Side-chain swaps in a minibinder against ribosomal protein bL21

The surface covered by this binder was a set of strands and adjoining loops, bearing both hydrophobic and charged side chains, on large ribosomal subunit protein bL21 from the Patescibacteria group. All structures and binding changes described here were computed predictions, not measurements.

Target sequence: MAFAIIETGGKQYRVKEGDSITIEKLAGDAKEGDAVTFDKVLVLDDGKETKIGTPYLDGVKIEAVFQKTGKGKKVTVIRFRAKSRYHKKKGHRQPYSKVSISKVA

Starting 92-residue minibinder: DPRLRNLLIGIFLIRDKEGPYYQVNGLVEFEGRRYFAYVRITLLPDGRARIGINLISKDSFEQRLYETEIPMSAEDVTPERILELILEAFEQ

This is the structural model for those sequences.
């Protein structure tokens, strides 16, 4: 089965047609069903040949469908100020986007 | 190290709106299994570098993520040093 490796939000994801993946939140106000195109493609493997980008494959795009935006688990951010010996804790939930890969090859 | 073989390694200096960094795209073999290796190296002003490594198996769903911060300068951004960092990621 064909697969690709894409880069979005500074991270790399192995994807195949039909996958639902959770990625760094996409910019803007996407709605469920909106088309999403990933143009930073690192690898394309069609089951016979593996193409590897240097750093990205020119002219290769991976199509997806936006599903939703959400927030992950709450994490505590700790900040330290050396001069004041002051510590702050701040709860933070990492935003994410969920997309379905519609076409790879 | 005999466990790790370099099959392909490319080092690219990327300049974008988030600032410059080295992007490393690799294909390595570790203990008989092939992995795509993605290494990002961000040099910091104090002679250190932030390193992120993502190892993605070519033949399975295995993936390993490794992050570290070490003393490192532009002179150290070499295939040999990068392979050492990749080995450290496999050893986690």

Each design was made from, and compared with, the best one so far, called the parent sequence.

The first design swapped S to E at position 60, a loop residue whose backbone hydrogen-bonded to target R14. Predicted affinity was neither raised nor lowered, and serine stayed. The glutamate only grazed R14, apparently adding little.

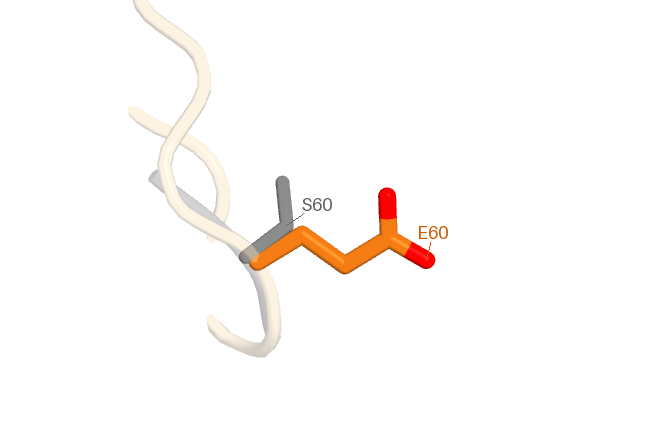
S to E at position 60, with the old side chain gray and the new one orange; target residues, blue in other close-ups, are too distant to appear. The close-ups each come from a single predicted structure, whose polar contacts are dashed; the text counts only contacts that most of the models share.

Binder N25, in strand 2, lay against target P55 and hydrogen-bonded to its backbone. Under N to F at position 25, the modelled interface became weaker. No reliable pose emerged, but a phenyl ring cannot supply that hydrogen bond, which may explain the loss.

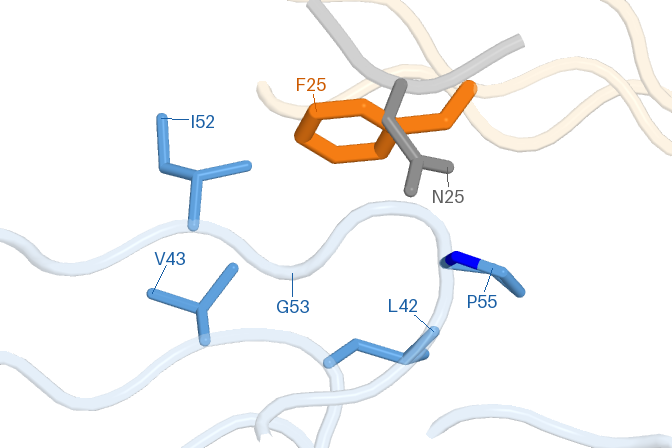
N to F at position 25, with target I52, G53 and P55.

The next design paired R to V at position 40, in strand 3, with K to E at position 58, in a loop. R40 had formed a salt bridge with target E7, while K58 bridged to target D45 and hydrogen-bonded to T50. This variant was predicted to be a far worse binder than the parent sequence, and its placement was uncertain. Removing positive partners from two acidic residues probably hurt, though neither swap could be blamed alone.

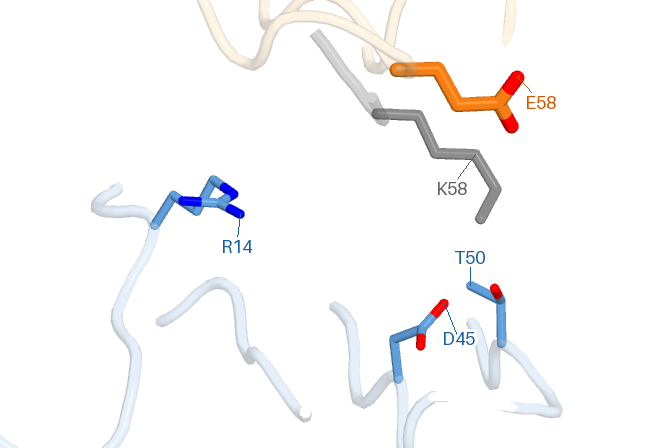
K to E at position 58, with target R14, D45 and T50.

L to Y at position 8 changed a strand 1 residue that rested on target I52. Predicted affinity was raised, and the swap was carried forward. Tyrosine kept that contact, binder L27 joined it on I52, and binder N25 gained a hydrogen bond to the backbone of target G53, although binder N54 lost its bond to the backbone of target Q12. The larger ring may have seated this edge of the binder more snugly.

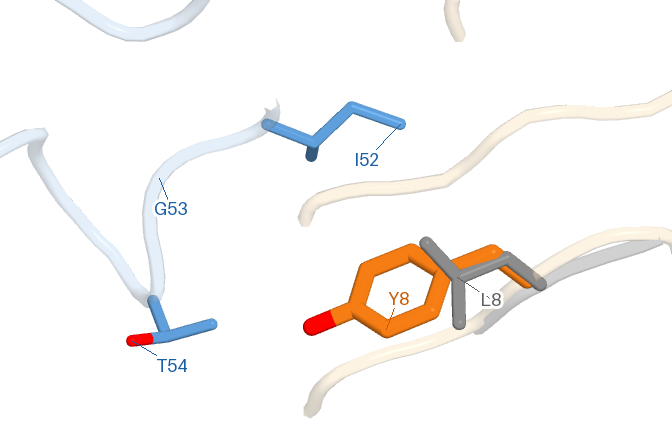
L to Y at position 8, with target I52, G53 and T54.

Binder Q23, in strand 2, only brushed target E7 and P55. Under Q to N at position 23, the computed interface became weaker. Asparagine made similarly faint contact with target E7 and Y56, so the contacts offered no clear explanation.

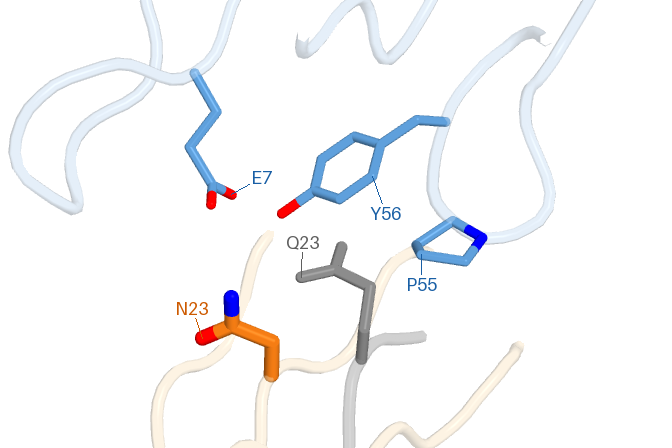
Q to N at position 23, with target E7, P55 and Y56.

F to L at position 12 came with I to M at position 56. F12, in strand 1, had covered target T54 and P55, and I56, in strand 4, had leaned on target I5 and R14. The variant was predicted to bind far worse than the parent sequence and could not be placed reliably. Both replacements were hydrophobic, suggesting that shape mattered at one or both sites.

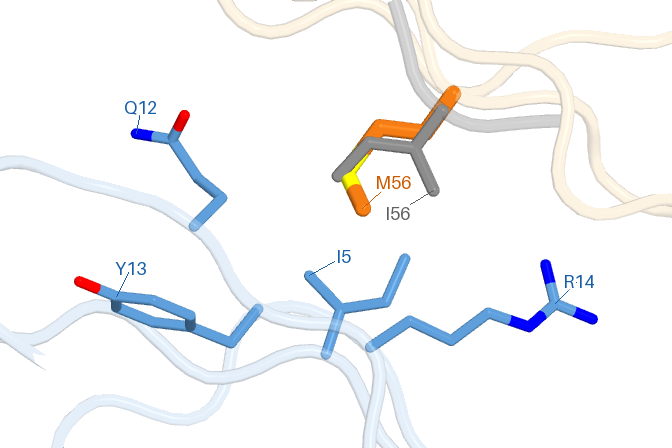
I to M at position 56, with target I5, Q12 and R14.

Another design combined Q to R at position 23, which lightly touched target E7 and P55, with N to L at position 25, which hydrogen-bonded to the backbone of target G53 and P55. Expected affinity was sharply lowered, with no dependable pose to inspect. Leucine cannot make those bonds, but the bulky arginine might also have contributed.

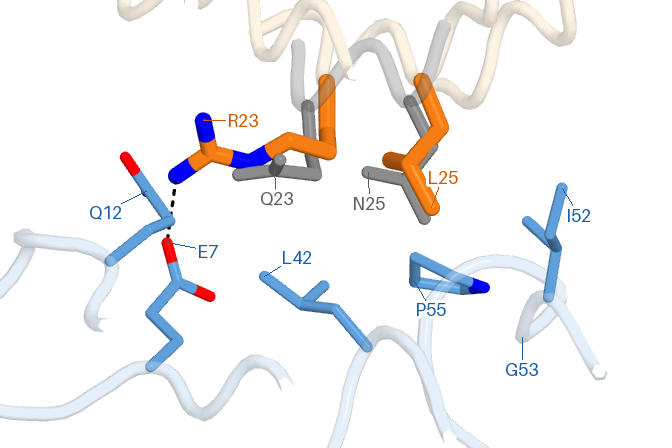
N to L at position 25 and Q to R at position 23, with target E7, G53 and P55.

Under Y to W at position 8, where tyrosine sat against target I52, the predicted interface became weaker. Tryptophan reached both I52 and T54, and binder R40 regained its salt bridge with target E7. These added contacts left the decline unexplained, a reminder that touching more of the target need not improve a design.

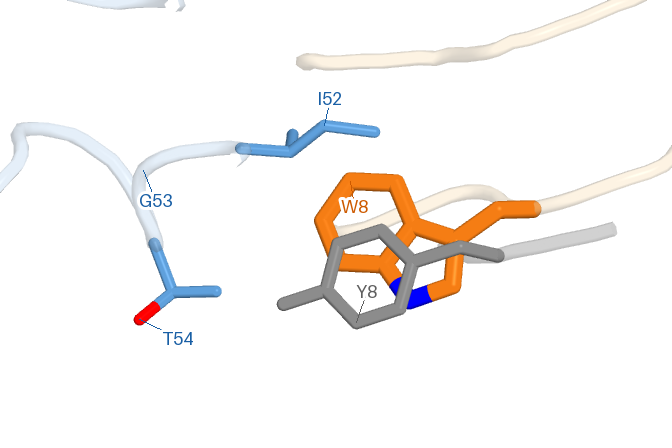
Y to W at position 8, with target I52, G53 and T54.

Q to I at position 23 replaced the glutamine that skimmed target E7 and P55. This variant was modelled as a worse binder than the parent sequence, although isoleucine packed against target P55 and Y56. Since asparagine had also fallen short, the site may have favored glutamine's combination of reach and polarity.

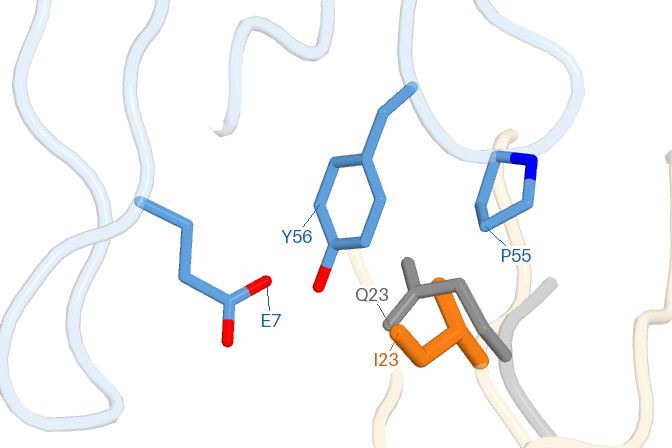
Q to I at position 23, with target E7, P55 and Y56.

Next came N to I at position 25, where the amide bonded to the backbone of target G53 and P55. Predicted affinity was greatly lowered, and the pose was uncertain. Isoleucine has no side-chain hydrogen bond donor, and its branching close to the backbone may have fitted poorly beside the target loop.

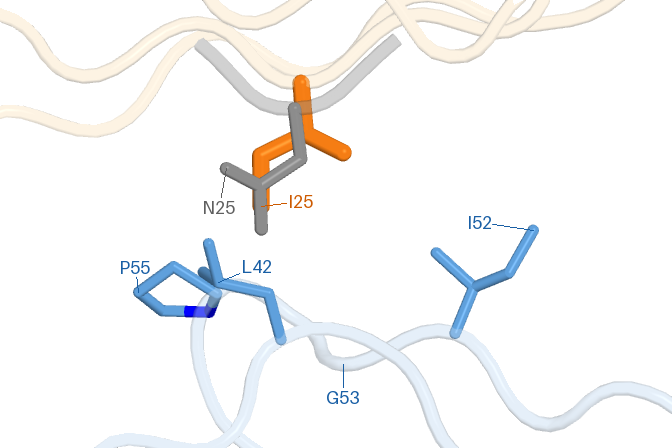
N to I at position 25, with target I52, G53 and P55.

Binder I14, in strand 1, scarcely reached target P55. Under I to W at position 14, the modelled interface became much weaker. Tryptophan lay against target P55 and Y56, contacts that did not themselves explain the loss; perhaps its bulk was hard to accommodate.

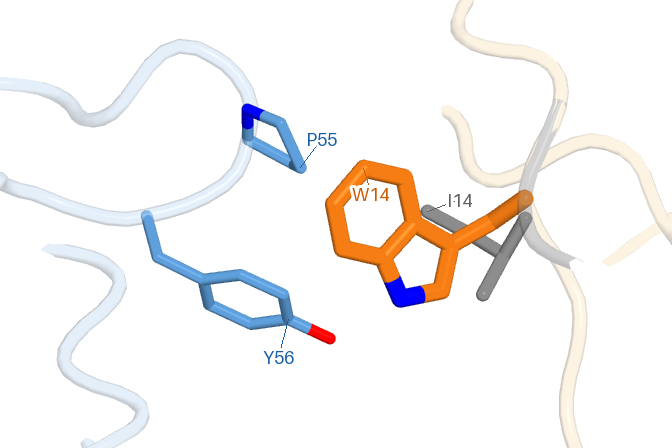
I to W at position 14, with target P55 and Y56.

R to E at position 48, in strand 4, accompanied F to E at position 61, in a loop. Neither old residue had consistently touched the target. The variant was a better predicted binder and became the parent sequence. E48 made no lasting contact, whereas E61 formed a salt bridge with target R14, and binder S57 lost its backbone hydrogen bond to that arginine. The new charge pair was a plausible cause, but the swaps were never tested separately.

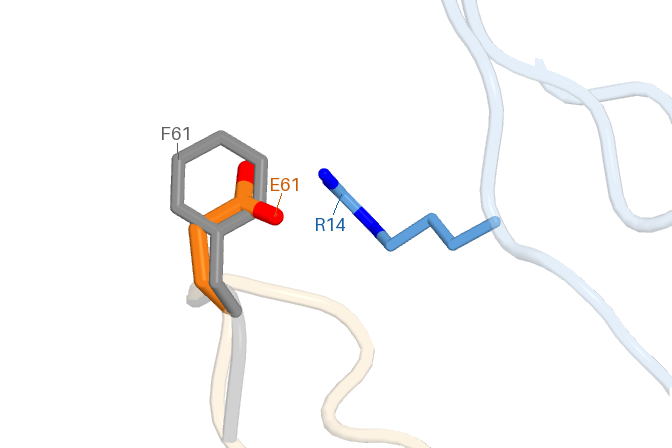
F to E at position 61, with target R14 and the old binder laid onto the new pose.

N to Q at position 25 lengthened the side chain that bonded to the backbone of target G53 and P55. Relative to the parent sequence, computed affinity was lowered. Glutamine kept the G53 bond but merely rested against P55, suggesting that asparagine's shorter reach positioned the amide to serve both.

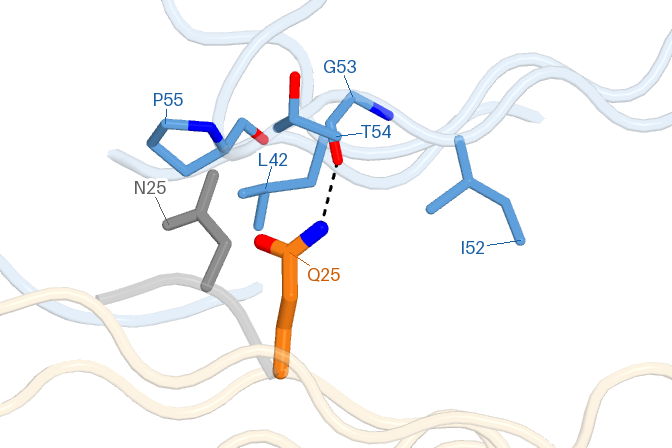
N to Q at position 25, with target G53, T54 and P55.

Under F to I at position 12, where the ring covered target T54 and P55, the predicted interface became far weaker. Isoleucine retained only P55, and the binder shifted. Its S57 and E61 gained interactions with target R14 and K16, respectively, but its Y8 left target I52 and its N25 lost the G53 bond. A broad aromatic face probably helped hold this region in place.

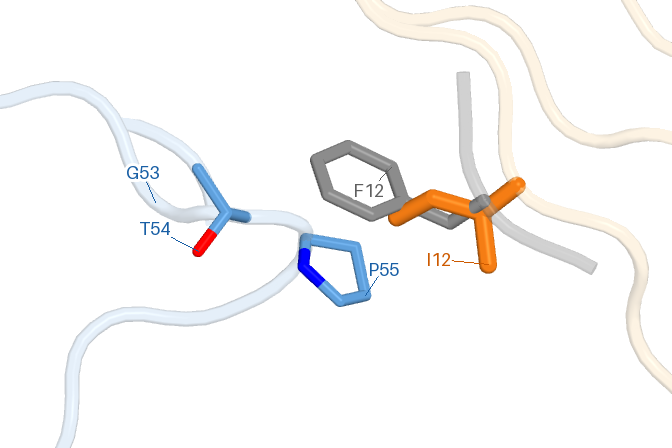
F to I at position 12, with target G53, T54 and P55.

Y to Q at position 38 was combined with E to R at position 67. Y38, in strand 3, had nestled against target I5, Q12 and L42, while E67, in strand 5, had no stable contact. The variant was predicted to be a far worse binder. Q38 lost I5, R67 sat near the positively charged target K11, and the bridge from binder E61 to target R14 disappeared. Reduced packing, charge repulsion or both could have been responsible.

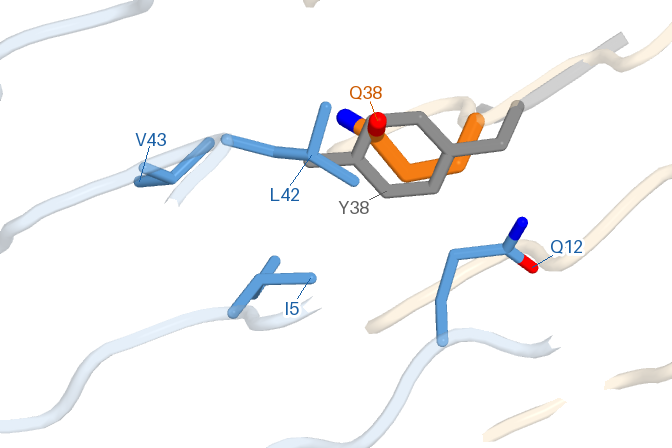
Y to Q at position 38, with target I5, Q12 and L42.

V to I at position 77 altered a loop residue with no persistent target contact. Expected affinity was essentially unchanged, and valine stayed. Isoleucine also failed to engage the target, consistent with a conservative swap outside the interface.

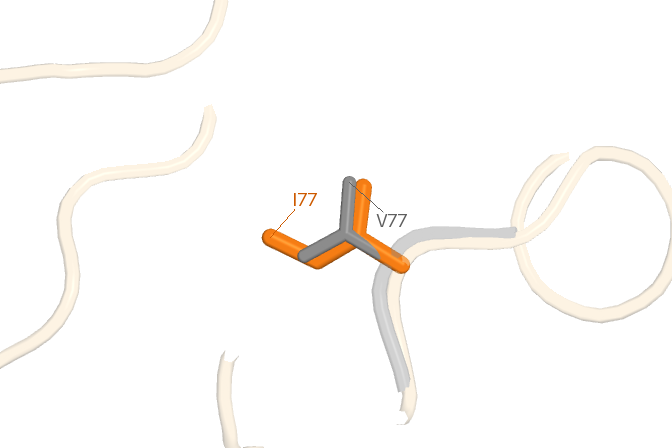
V to I at position 77, with the old binder laid onto the new pose and no target residue near enough to draw.

Binder K58 formed a salt bridge with target D45, touched T50 and hydrogen-bonded through its backbone to R14. Under K to M at position 58, the modelled interface became much stronger, and the swap was kept. Methionine preserved the backbone bond and packed against target F3. Binder R34 took over the D45 bridge and binder Q23 bonded to target Y56, while packing around binder F36 and Y38 rearranged. A flexible hydrophobic side chain probably suited F3, with D45 still finding a positive partner.

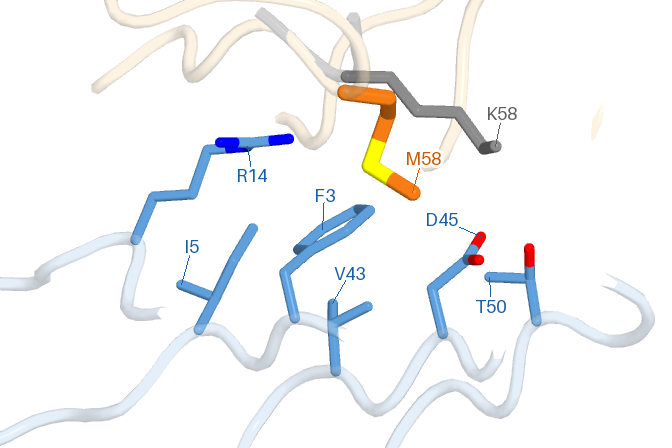
K to M at position 58, with target F3, R14, D45 and T50.

F to W at position 12 was paired with Q to M at position 63. F12 had lain over target T54 and P55, and Q63, in strand 5, had grazed target Q12 and R14. The variant was predicted to bind about as well as the parent sequence, which was retained. Tryptophan kept both loop contacts and methionine only brushed Q12; a bridge from binder R40 to target E7 appeared as that from binder R34 to target D45 vanished. Another aromatic thus seemed acceptable at position 12, at least in this pairing.

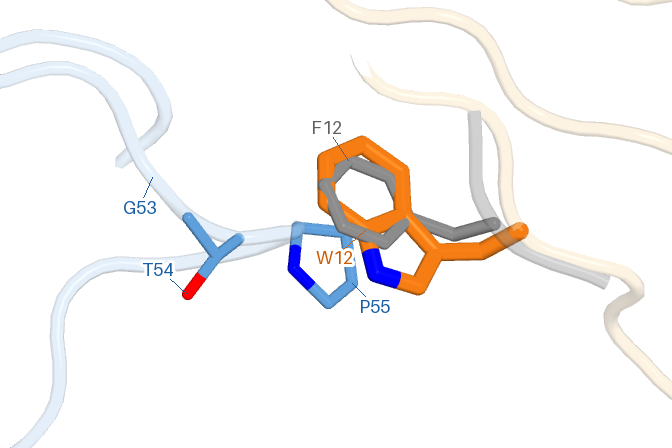
F to W at position 12, with target G53, T54 and P55.

The best design overall carried L to Y at position 8, R to E at position 48, K to M at position 58 and F to E at position 61. It was predicted to bind far better than the start, with a confidently modelled interface.

Its sequence: DPRLRNLYIGIFLIRDKEGPYYQVNGLVEFEGRRYFAYVRITLLPDGEARIGINLISMDSEEQRLYETEIPMSAEDVTPERILELILEAFEQ

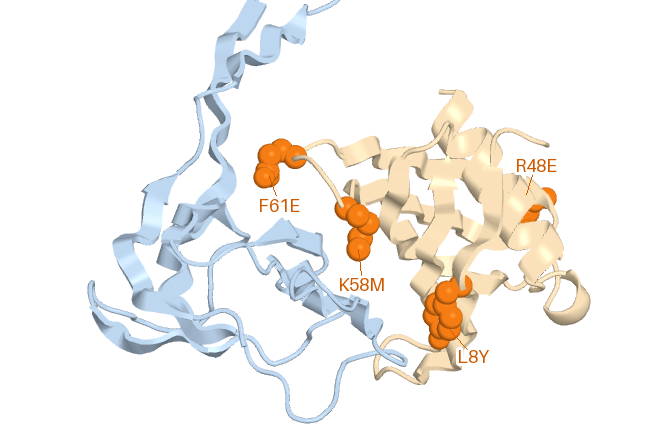
The final complex, with the target pale blue, the binder pale orange and side chains that differ from the start as orange spheres.

Around the target's I52 to Y56 stretch, the predictions favored a closely fitted set of binder residues: tyrosine at 8, an aromatic ring at 12, glutamine at 23 and asparagine at 25 to hydrogen-bond to the loop backbone. Across the target's strands, binder F36, Y38 and I56 supplied packing and N54 bonded to target Q12, although none was swapped alone. The predictions also favored methionine at 58 against target F3, with binder R34 pairing with D45, and, less certainly, glutamate at 61 beside target R14 and K16.

They disfavored hydrophobic or longer replacements at binder position 25, isoleucine at 12, shorter side chains at 23 and tryptophan at 8 or 14. Placing like charges near target D45 or K11 also looked unfavorable, though that evidence came only from paired swaps.